# Changing an antibody Fv at its interface with a Mesorhizobium DUF982 protein

The target was a DUF982 domain-containing protein from Mesorhizobium.

Target sequence: MHWFDRVSVREIATGQTRGVNSVEAAIEEMQTWPKVGPKLRAAYPVCYGVVAGEEGFTVEQARAAFVAAAKEAKVLRAE

Starting Fv, with heavy (HC) and light (LC) chains each numbered sequentially: VH: QVQLVQSGAEVKKPGASVKVSCKAFGYTSLFYQMHWVRQAPGQGLEWVGWIAMSKGSTRYAQKFQGRVTMTRDTSISTAYMELSRLRSDDTAVYYCARMNLPIMISLDSWGQGTMVTVSS VL: DIQMTQSPSSVSASVGDRVTIACQASQYIDEGLNWYQQRPGKAPQLLIYAADKLASGVPSRFSGSGSGTDFTLTINSLQPEDFATYYCQQSEYWPLTFGGGTKLEIK

Backbone model:
Amino acid sequence: MHWFDRVSVREIATGQTRGVNSVEAAIEEMQTWPKVGPKLRAAYPVCYGVVAGEEGFTVEQARAAFVAAAKEAKVLRAE
Amino acid sequence: QVQLVQSGAEVKKPGASVKVSCKAFGYTSLFYQMHWVRQAPGQGLEWVGWIAMSKGSTRYAQKFQGRVTMTRDTSISTAYMELSRLRSDDTAVYYCARMNLPIMISLDSWGQGTMVTVSS
Amino acid sequence: DIQMTQSPSSVSASVGDRVTIACQASQYIDEGLNWYQQRPGKAPQLLIYAADKLASGVPSRFSGSGSGTDFTLTINSLQPEDFATYYCQQSEYWPLTFGGGTKLEIK
């Protein structure tokens, strides 16, 4: 698990707030979102690169990319 | 390299159900969607829906909502698509295809297809 | 749903020719456009993604262009293995939708 500081998002299936604490959980959550957009497209390579252990990808970059994608999907919630 | 192997051809009567399987080989991660696309004889491609292999969440095209169910068994890397209340216009080759989520949002690996024939 | 319109529906060409296939979306999809090749009796294969990026292993004689609603697939110096049906597909919105296909036949 590639842990990061919690990001709170609206879970699509329930409408309830979910805390996302890892790159793996972020990938799973992004897969549930109804719309594809440029931030979501950009987030996958960063998140996948971290999970795969590829050089040049950090957990902090993955978190930032996930936050941008969550904002685009209109699911980002305040901590 | 990723390979997708589907179950064999099926012949069904109107009103029946069919369940097609798609087994993935060469994958190292569960973080992908398995898509289903069908092609009626001599026709184009039609998207049916997807299942997220890790979480099991699904999305279906509206025309199939209520008739299609997608499931998976992660222990054998296999996705399933079940279509119920079959009609003659459901006759098609049904493909599974992997969406490469990491960078492409594209269907980059396809199974060989499963012919489903619905005839009275 | 986004309608994808391909033209022409078929084209006859000779080995060595250059062929251009058009695809139009019913609404703006940025660069969210993929191209697939389907040889007779075979499953489709990814050819181009994100409008202009070649999939792994795809020869450089294939190229894609366009943004927004109008997209083009170009095949330079046709080879015998290029005679197939080509589909565009938008990947910007659910449900994913495909063009009607363009059949490329040997003259």
């Amino acid at each position: 698990m590639h842990w990061f500081d919690r990001v709170s998002v609206r879970e699509i299936a329930t409408g309830q707030t979910r805390g996302v604490n890892s790159v793996e959980a972020a990938i799973e959550e992004m897969q549930t979102w109804p719309k594809v957009g440029p931030k979501l497209r950009a987030a996958y390579p960063v998140c996948y690169g971290v999970v795969a252990g590829e050089e040049g990808f950090t957990v902090e970059q993955a978190r930032a990319a996930f936050v941008a994608a969550a904002k685009e999907a209109k699911v980002l919630r305040a901590e | 390299q990723v390979q997708l192997v589907q179950s064999g051809a099926e012949v069904k009567k109107p009103g029946a159900s069919v369940k097609v399987s798609c087994k993935a080989f060469g994958y190292t991660s569960l973080f992908y969607q398995m898509h289903w696309v069908r092609q009626a004889p001599g026709q184009g491609l039609e998207w049916v829906g997807w299942i997220a292999m890790s979480k099991g969440s699904t999305r279906y095209a509206q025309k199939f909502q209520g008739r299609v169910t997608m499931t998976r068994d992660t222990s054998i890397s296999t996705a399933y698509m079940e279509l119920s209340r079959l009609r003659s216009d459901d006759t098609a080759v049904y493909y599974c295809a992997r969406m490469n989520l990491p960078i492409m949002i594209s269907l980059d690996s396809w199974g060989q297809g499963t012919m489903v024939t619905v005839s009275s | 749903d986004i309608q994808m319109t391909q033209s022409p529906s078929s084209v006859s060409a000779s080995v060595g020719d250059r062929v251009t296939i058009a695809c139009q979306a019913s609404q703006y999809i940025d660069e969210g456009l993929n191209w697939y090749q389907q040889r007779p009796g075979k499953a489709p294969q990814l050819l181009i993604y994100a409008a202009d990026k070649l999939a792994s292993g795809v020869p450089s004689r294939f190229s894609g262009s366009g943004s927004g609603t109008d997209f083009t697939l170009t095949i330079n110096s046709l080879q015998p293995e290029d005679f197939a049906t080509y589909y565009c597909q938008q990947s910007e919105y659910w449900p994913l939708t495909f063009g009607g296909g363009t059949k490329l036949e040997i003259k």

All structures and binding effects here were predicted by computation, and none was measured.

## The heavy-chain loops

The first variant carried HC S57G in CDR-H2, where the serine only grazed target T32. Against the starting design, it was predicted to bind about the same. Glycine made no lasting contact, suggesting that the serine had contributed little. The starting design remained the template, meaning the best design so far and the basis for the next variant.

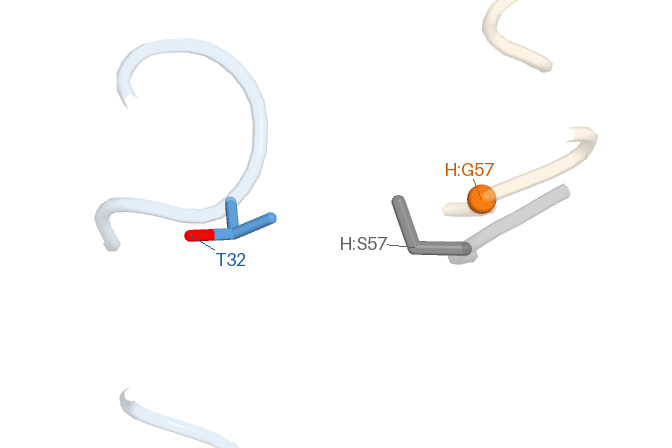
HC S57G beside target T32, with the old side chain in gray, the new one in orange and target residues in blue. In every panel, a dashed line is a polar contact in that particular model; the description keeps to bonds found in a majority of the models.

HC K55H replaced a CDR-H2 lysine that formed salt bridges with target E11 and E29 but sat near the like charge of target R18. The change was computed to be roughly neutral for binding and was not kept. Histidine hydrogen-bonded to target Q31, and several contacts shifted elsewhere. The new bond and reduced repulsion may have offset the lost salt bridges.

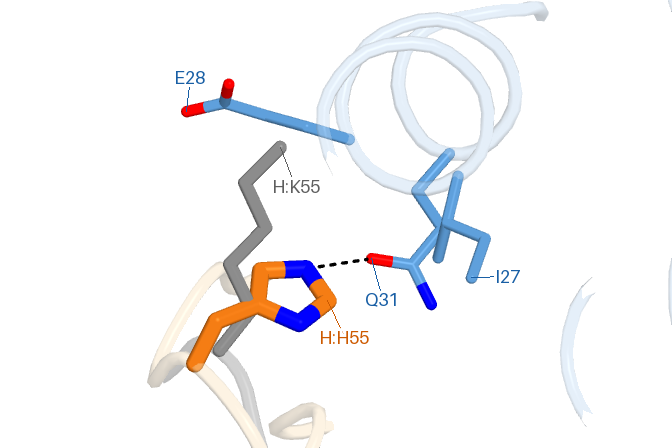
HC K55H with target I27, E28 and Q31, the old binder laid onto the new pose.

HC L101K put a lysine into CDR-H3, where leucine rested against target Q31 and Y44. In the prediction, this looked like a large step backward, and the template stood. The variant could not be placed reliably on the target. A likely reason was the cost of stripping water from a charged group at a packed site.

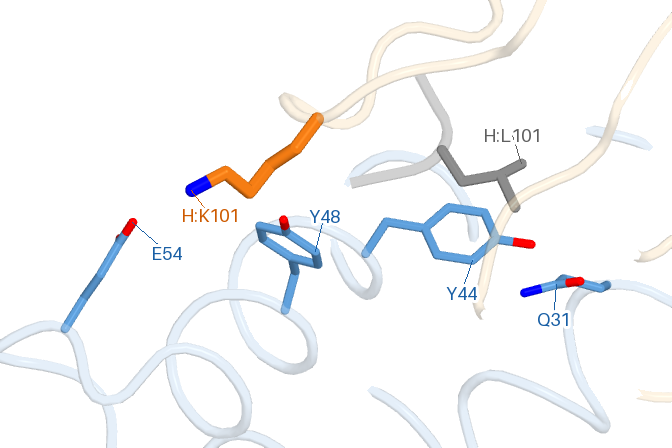
HC L101K laid onto the template's pose, with target Q31, Y44, Y48 and E54.

HC F31L changed a CDR-H1 phenylalanine that lay against the target's helical residues E24, I27 and E28. Compared with the template, it was predicted to enhance affinity, and it was carried forward. Leucine kept target I27 and reached target Y48, through both packing and a backbone hydrogen bond. The smaller, still hydrophobic side chain may have let the loop settle more favorably.

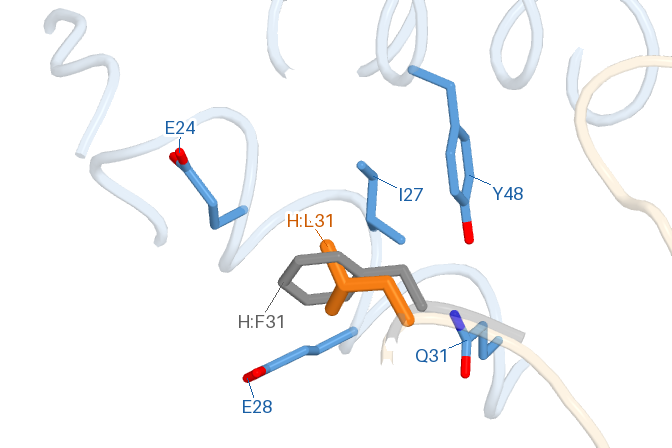
HC F31L with target E24, I27, E28, Q31 and Y48.

## CDR-L3 and the heavy-chain contacts around target Q31

The next variant combined HC S54Y, LC E92Y and LC Y93L. HC S54 brushed target E28, while in CDR-L3, LC E92 formed a salt bridge with target R41 and LC Y93 leaned on target K35. Set against the template, the variant was modelled to bind tighter, so all three changes were kept.

HC Y54 still only brushed target E28. LC Y92 gave up the salt bridge, packed against target K35 and V36, hydrogen-bonded to the former and paired backbones with the latter. LC L93 touched target P34 and K35. New hydrogen bonds also joined the backbones of LC W94 and target P34, and linked HC Q33 to target Q31. Backbone pairing along this target loop plausibly helped, but no single change could take the credit.

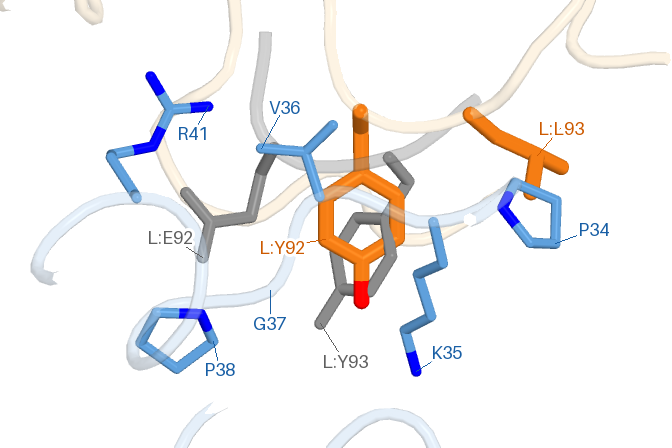
LC E92Y and LC Y93L with target P34 through P38 and R41.

HC Q33M altered the CDR-H1 glutamine that both touched and hydrogen-bonded to target Q31. It was a large predicted loss for binding and was dropped. Methionine preserved the packing but not the hydrogen bond. Since the two side chains are similar in size, the polar amide was probably what mattered.

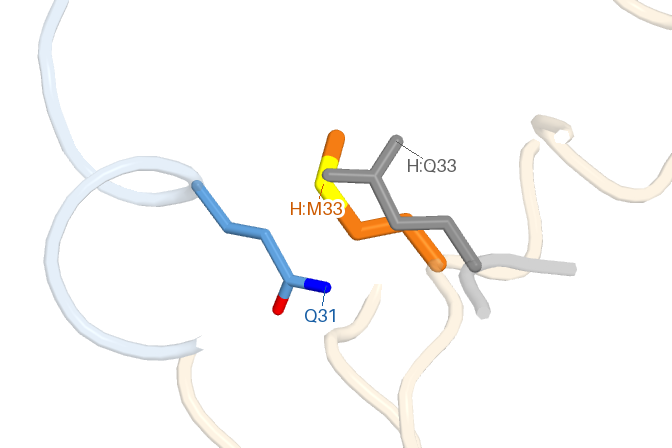
HC Q33M with target Q31.

LC L93Y restored the original tyrosine where leucine contacted target P34 and K35. This looked like a step backward in predicted binding, so leucine stayed. Tyrosine touched only target K35, suggesting that leucine fitted better beside the proline. This isolated one of the three combined changes and supported a contribution from it.

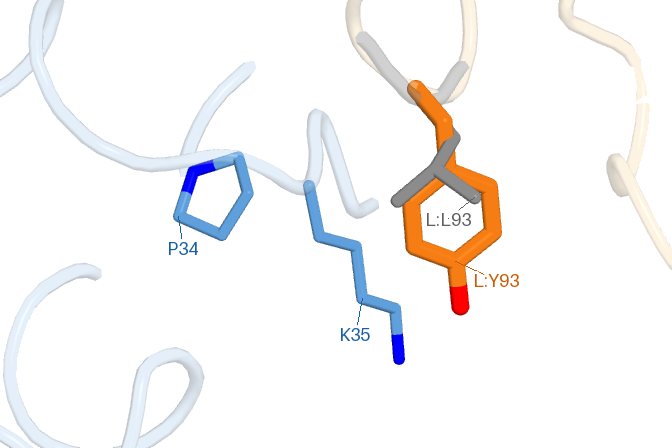
LC L93Y with target P34 and K35.

HC L31V shortened a leucine that by then lay against target Y48 and V51, its backbone hydrogen-bonded to that tyrosine. Relative to the template, it was predicted to reduce affinity sharply and was discarded. Valine touched only target I27. Being shorter and branched nearer the backbone, it probably could not span the same surface.

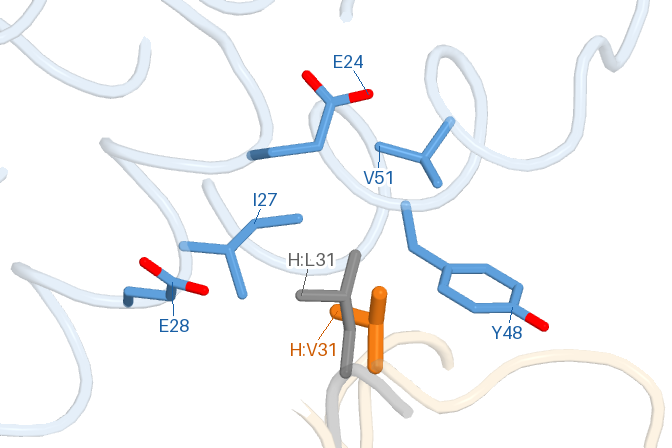
HC L31V with target E24, I27, E28, Y48 and V51.

## CDR-H3 and the surrounding loops

HC W50F, HC L101D and LC Y92Q came together. HC W50 in CDR-H2 touched target Q31, HC L101 sat against target Q31, Y44 and Y48, and LC Y92 held target K35 and V36. Versus the template, the variant was predicted to bind far more weakly, and none of it was kept. No dependable bound arrangement emerged. Aspartate was a natural suspect, given the earlier lysine result at HC 101, but this variant could not separate the three changes.

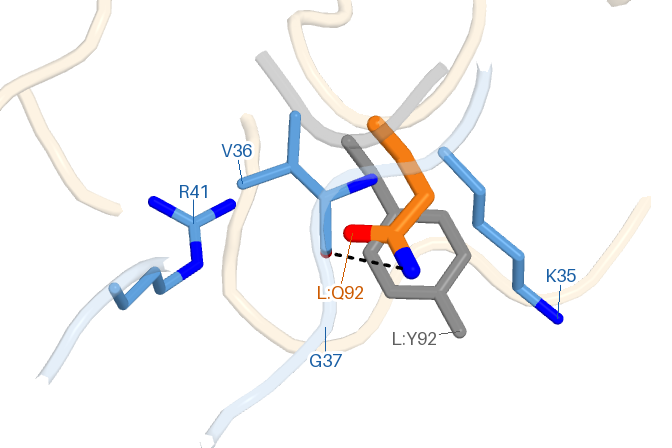
LC Y92Q, one of the three changes, with target K35, V36, G37 and R41.

HC L101H replaced that same leucine, lying against target Q31, Y44 and Y48, with histidine. The change was a computed gain for binding and entered the template. Histidine kept all three partners. Nearby, HC L31 traded packing against target Y48 for target E24 and E28, and HC Q33 moved its hydrogen bond to the backbone of target Q31. A flat, polar, mostly uncharged ring may have suited this site of two tyrosines and an amide, without the burial cost of lysine or aspartate.

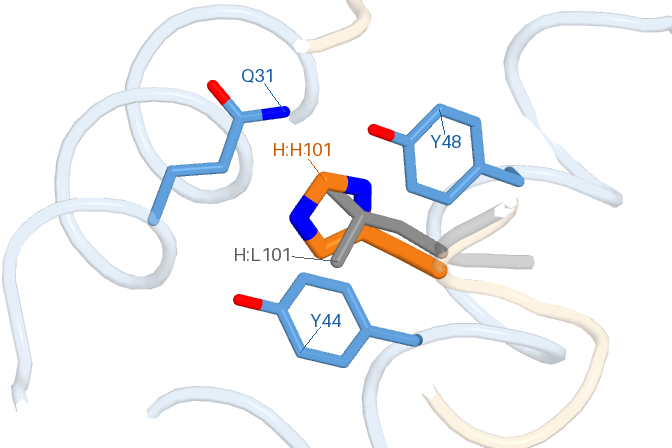
HC L101H with target Q31, Y44 and Y48.

Another variant joined HC M104P, LC L93Y and LC W94M. HC M104 in CDR-H3 touched target R41, LC L93 touched target K35, and LC W94 packed and paired backbones with target P34. In the model, the combination looked like a setback, and the template was unchanged. Proline contacted target Y44 instead, HC P102 lost target Y48, and both LC positions kept their contacts. LC L93Y had already been unfavorable alone, so the effects of the other two changes remained uncertain.

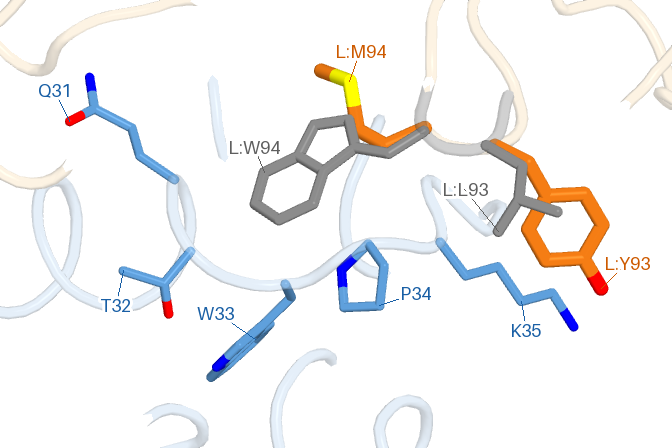
LC W94M and LC L93Y with target Q31 through K35.

HC L31S put a small polar residue where leucine covered target E24, I27, E28 and V51 and made a backbone hydrogen bond to target Y48. Compared with the template, it was predicted to lower affinity greatly, and leucine was retained. The model found no convincing placement for the variant. As with valine, the side chain probably offered too little hydrophobic reach.

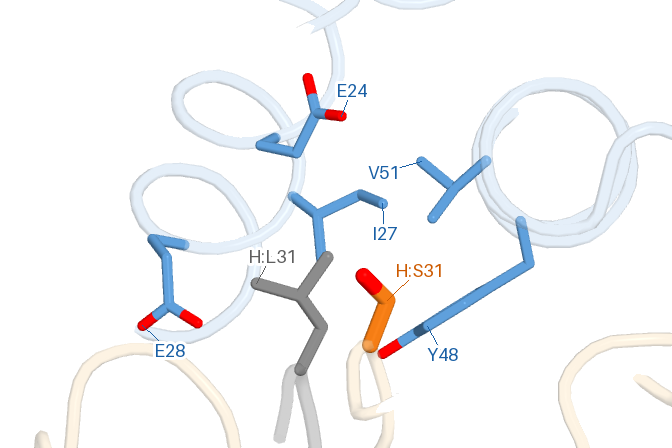
HC L31S with target E24, I27, E28, Y48 and V51.

HC M104W enlarged the methionine resting on target R41. Next to the template, this variant was expected to bind much more weakly, and it was set aside. Tryptophan still touched target R41, while HC L31 lost target E28. These small differences did not explain so large a drop, although a rigid ring may have been harder to accommodate than flexible methionine.

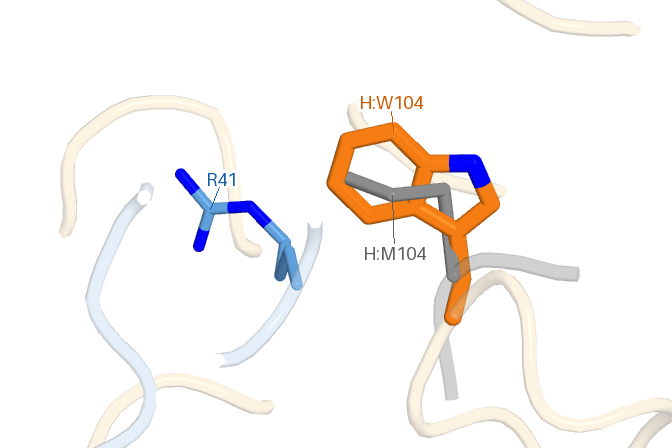
HC M104W with target R41.

## CDR-L3 and CDR-H2

LC W94E introduced an acidic residue where tryptophan lay against target P34 and shared a backbone hydrogen bond with it. The change was a large predicted gain for binding, and the variant became the template. Glutamate kept both contacts, HC L31 added a backbone hydrogen bond to target Q31, and HC W50 gained packing against target T32. Shedding bulk may have improved the overall seating. The negative charge may also have suited nearby target K35, but no salt bridge appeared.

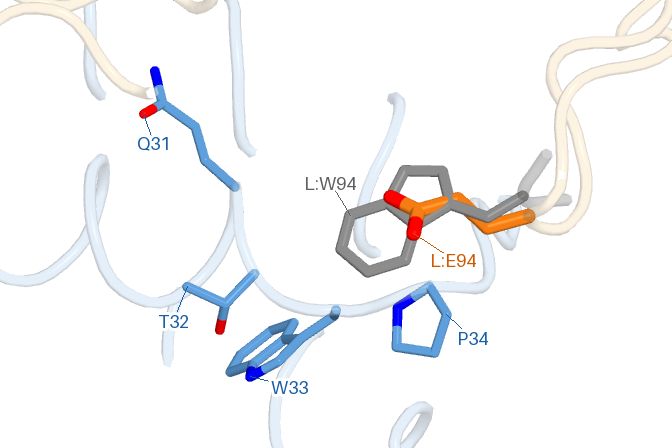
LC W94E with target Q31, T32, W33 and P34.

HC W50F, now made alone, trimmed the tryptophan touching target T32. For predicted binding it looked like a wash, and tryptophan stayed. Phenylalanine only skimmed target Q31, so the larger ring's contact seemed to be worth little.

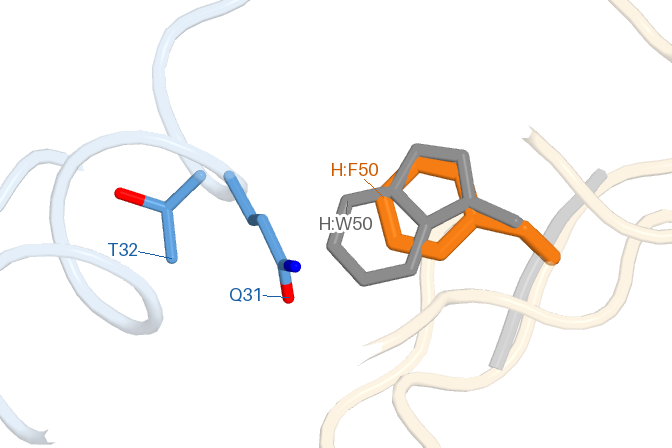
HC W50F with target Q31 and T32.

HC R59Q replaced a CDR-H2 arginine that hydrogen-bonded to the backbone of target T32. It was predicted to leave affinity close to the template's and was not adopted. Glutamine had no persistent contact. The arginine's bond perhaps gained little over bonding to water.

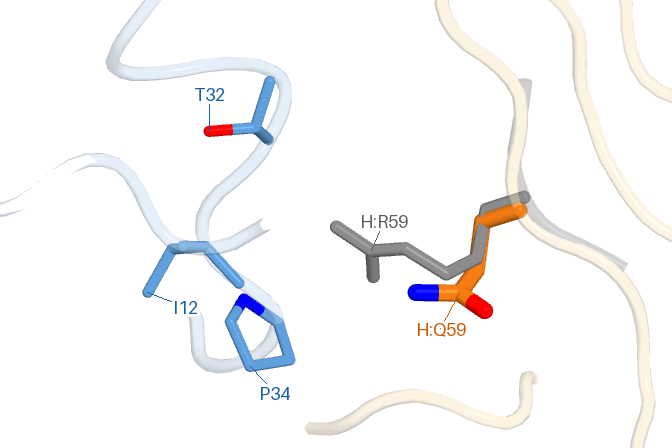
HC R59Q with target I12, T32 and P34.

LC Y92Q, also made alone, changed the tyrosine that packed against target K35 and V36 and paired backbones with the valine. Variant and template were modelled to bind about equally, so tyrosine remained. Glutamine lost the packing but kept the pairing and added a hydrogen bond to the backbone of target V36, which may have compensated. With this change and HC W50F each tolerated, HC L101D became the likeliest cause of their earlier joint loss, although the template had since changed.

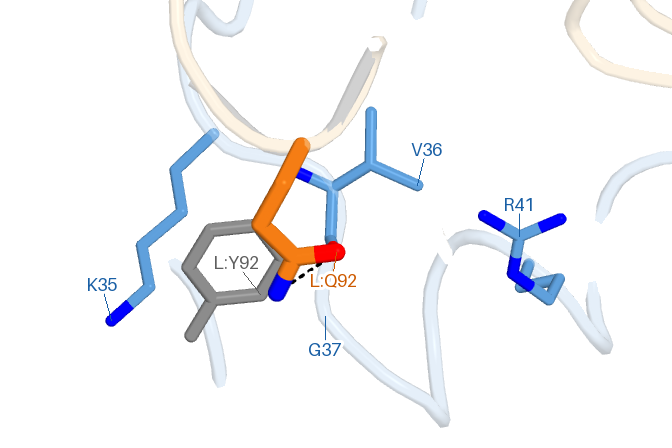
LC Y92Q with target K35, V36, G37 and R41.

HC K55S shortened the lysine that now lay against target E28, still near the positive charge of target R18. The change was essentially neutral for computed binding and was not kept. Serine hydrogen-bonded to target E28 through both side chain and backbone. As with histidine here, one set of polar interactions seemed to substitute for another.

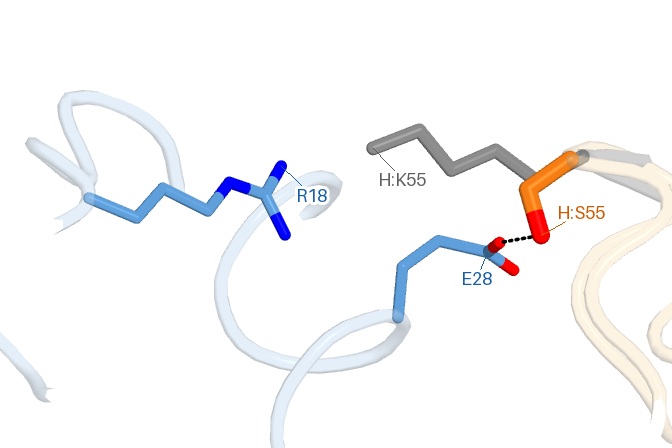
HC K55S with target R18 and E28.

## The whole interface

The best design carried HC F31L, S54Y and L101H with LC E92Y, Y93L and W94E. It was predicted to bind far better than the starting design, and its interface was modelled with confidence.

Final sequence: VH: QVQLVQSGAEVKKPGASVKVSCKAFGYTSLLYQMHWVRQAPGQGLEWVGWIAMYKGSTRYAQKFQGRVTMTRDTSISTAYMELSRLRSDDTAVYYCARMNHPIMISLDSWGQGTMVTVSS VL: DIQMTQSPSSVSASVGDRVTIACQASQYIDEGLNWYQQRPGKAPQLLIYAADKLASGVPSRFSGSGSGTDFTLTINSLQPEDFATYYCQQSYLEPLTFGGGTKLEIK

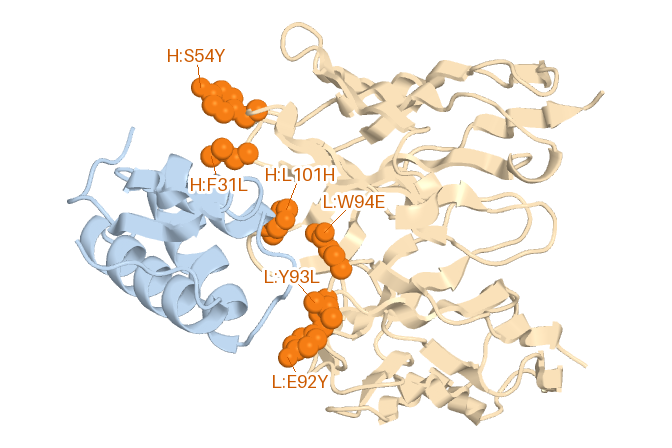
The final complex, with the target in pale blue, the binder in pale orange and side chains that differ from the start as orange spheres.

Against the target's helices, the predictions favored leucine at HC 31 for hydrophobic reach, glutamine at HC 33 for a hydrogen bond to target Q31, and histidine at HC 101 against target Q31, Y44 and Y48. HC P102 and I105 added packing but were never varied. Along target P34 to V36, the predictions favored backbone pairing with CDR-L3, with tyrosine or glutamine at LC 92, leucine at LC 93 and especially glutamate at LC 94. HC 50, 55, 57 and 59 tolerated the single changes tried.

The predictions argued against short side chains at HC 31, loss of the amide at HC 33, lysine and probably aspartate at HC 101, tryptophan at HC 104 and tyrosine at LC 93.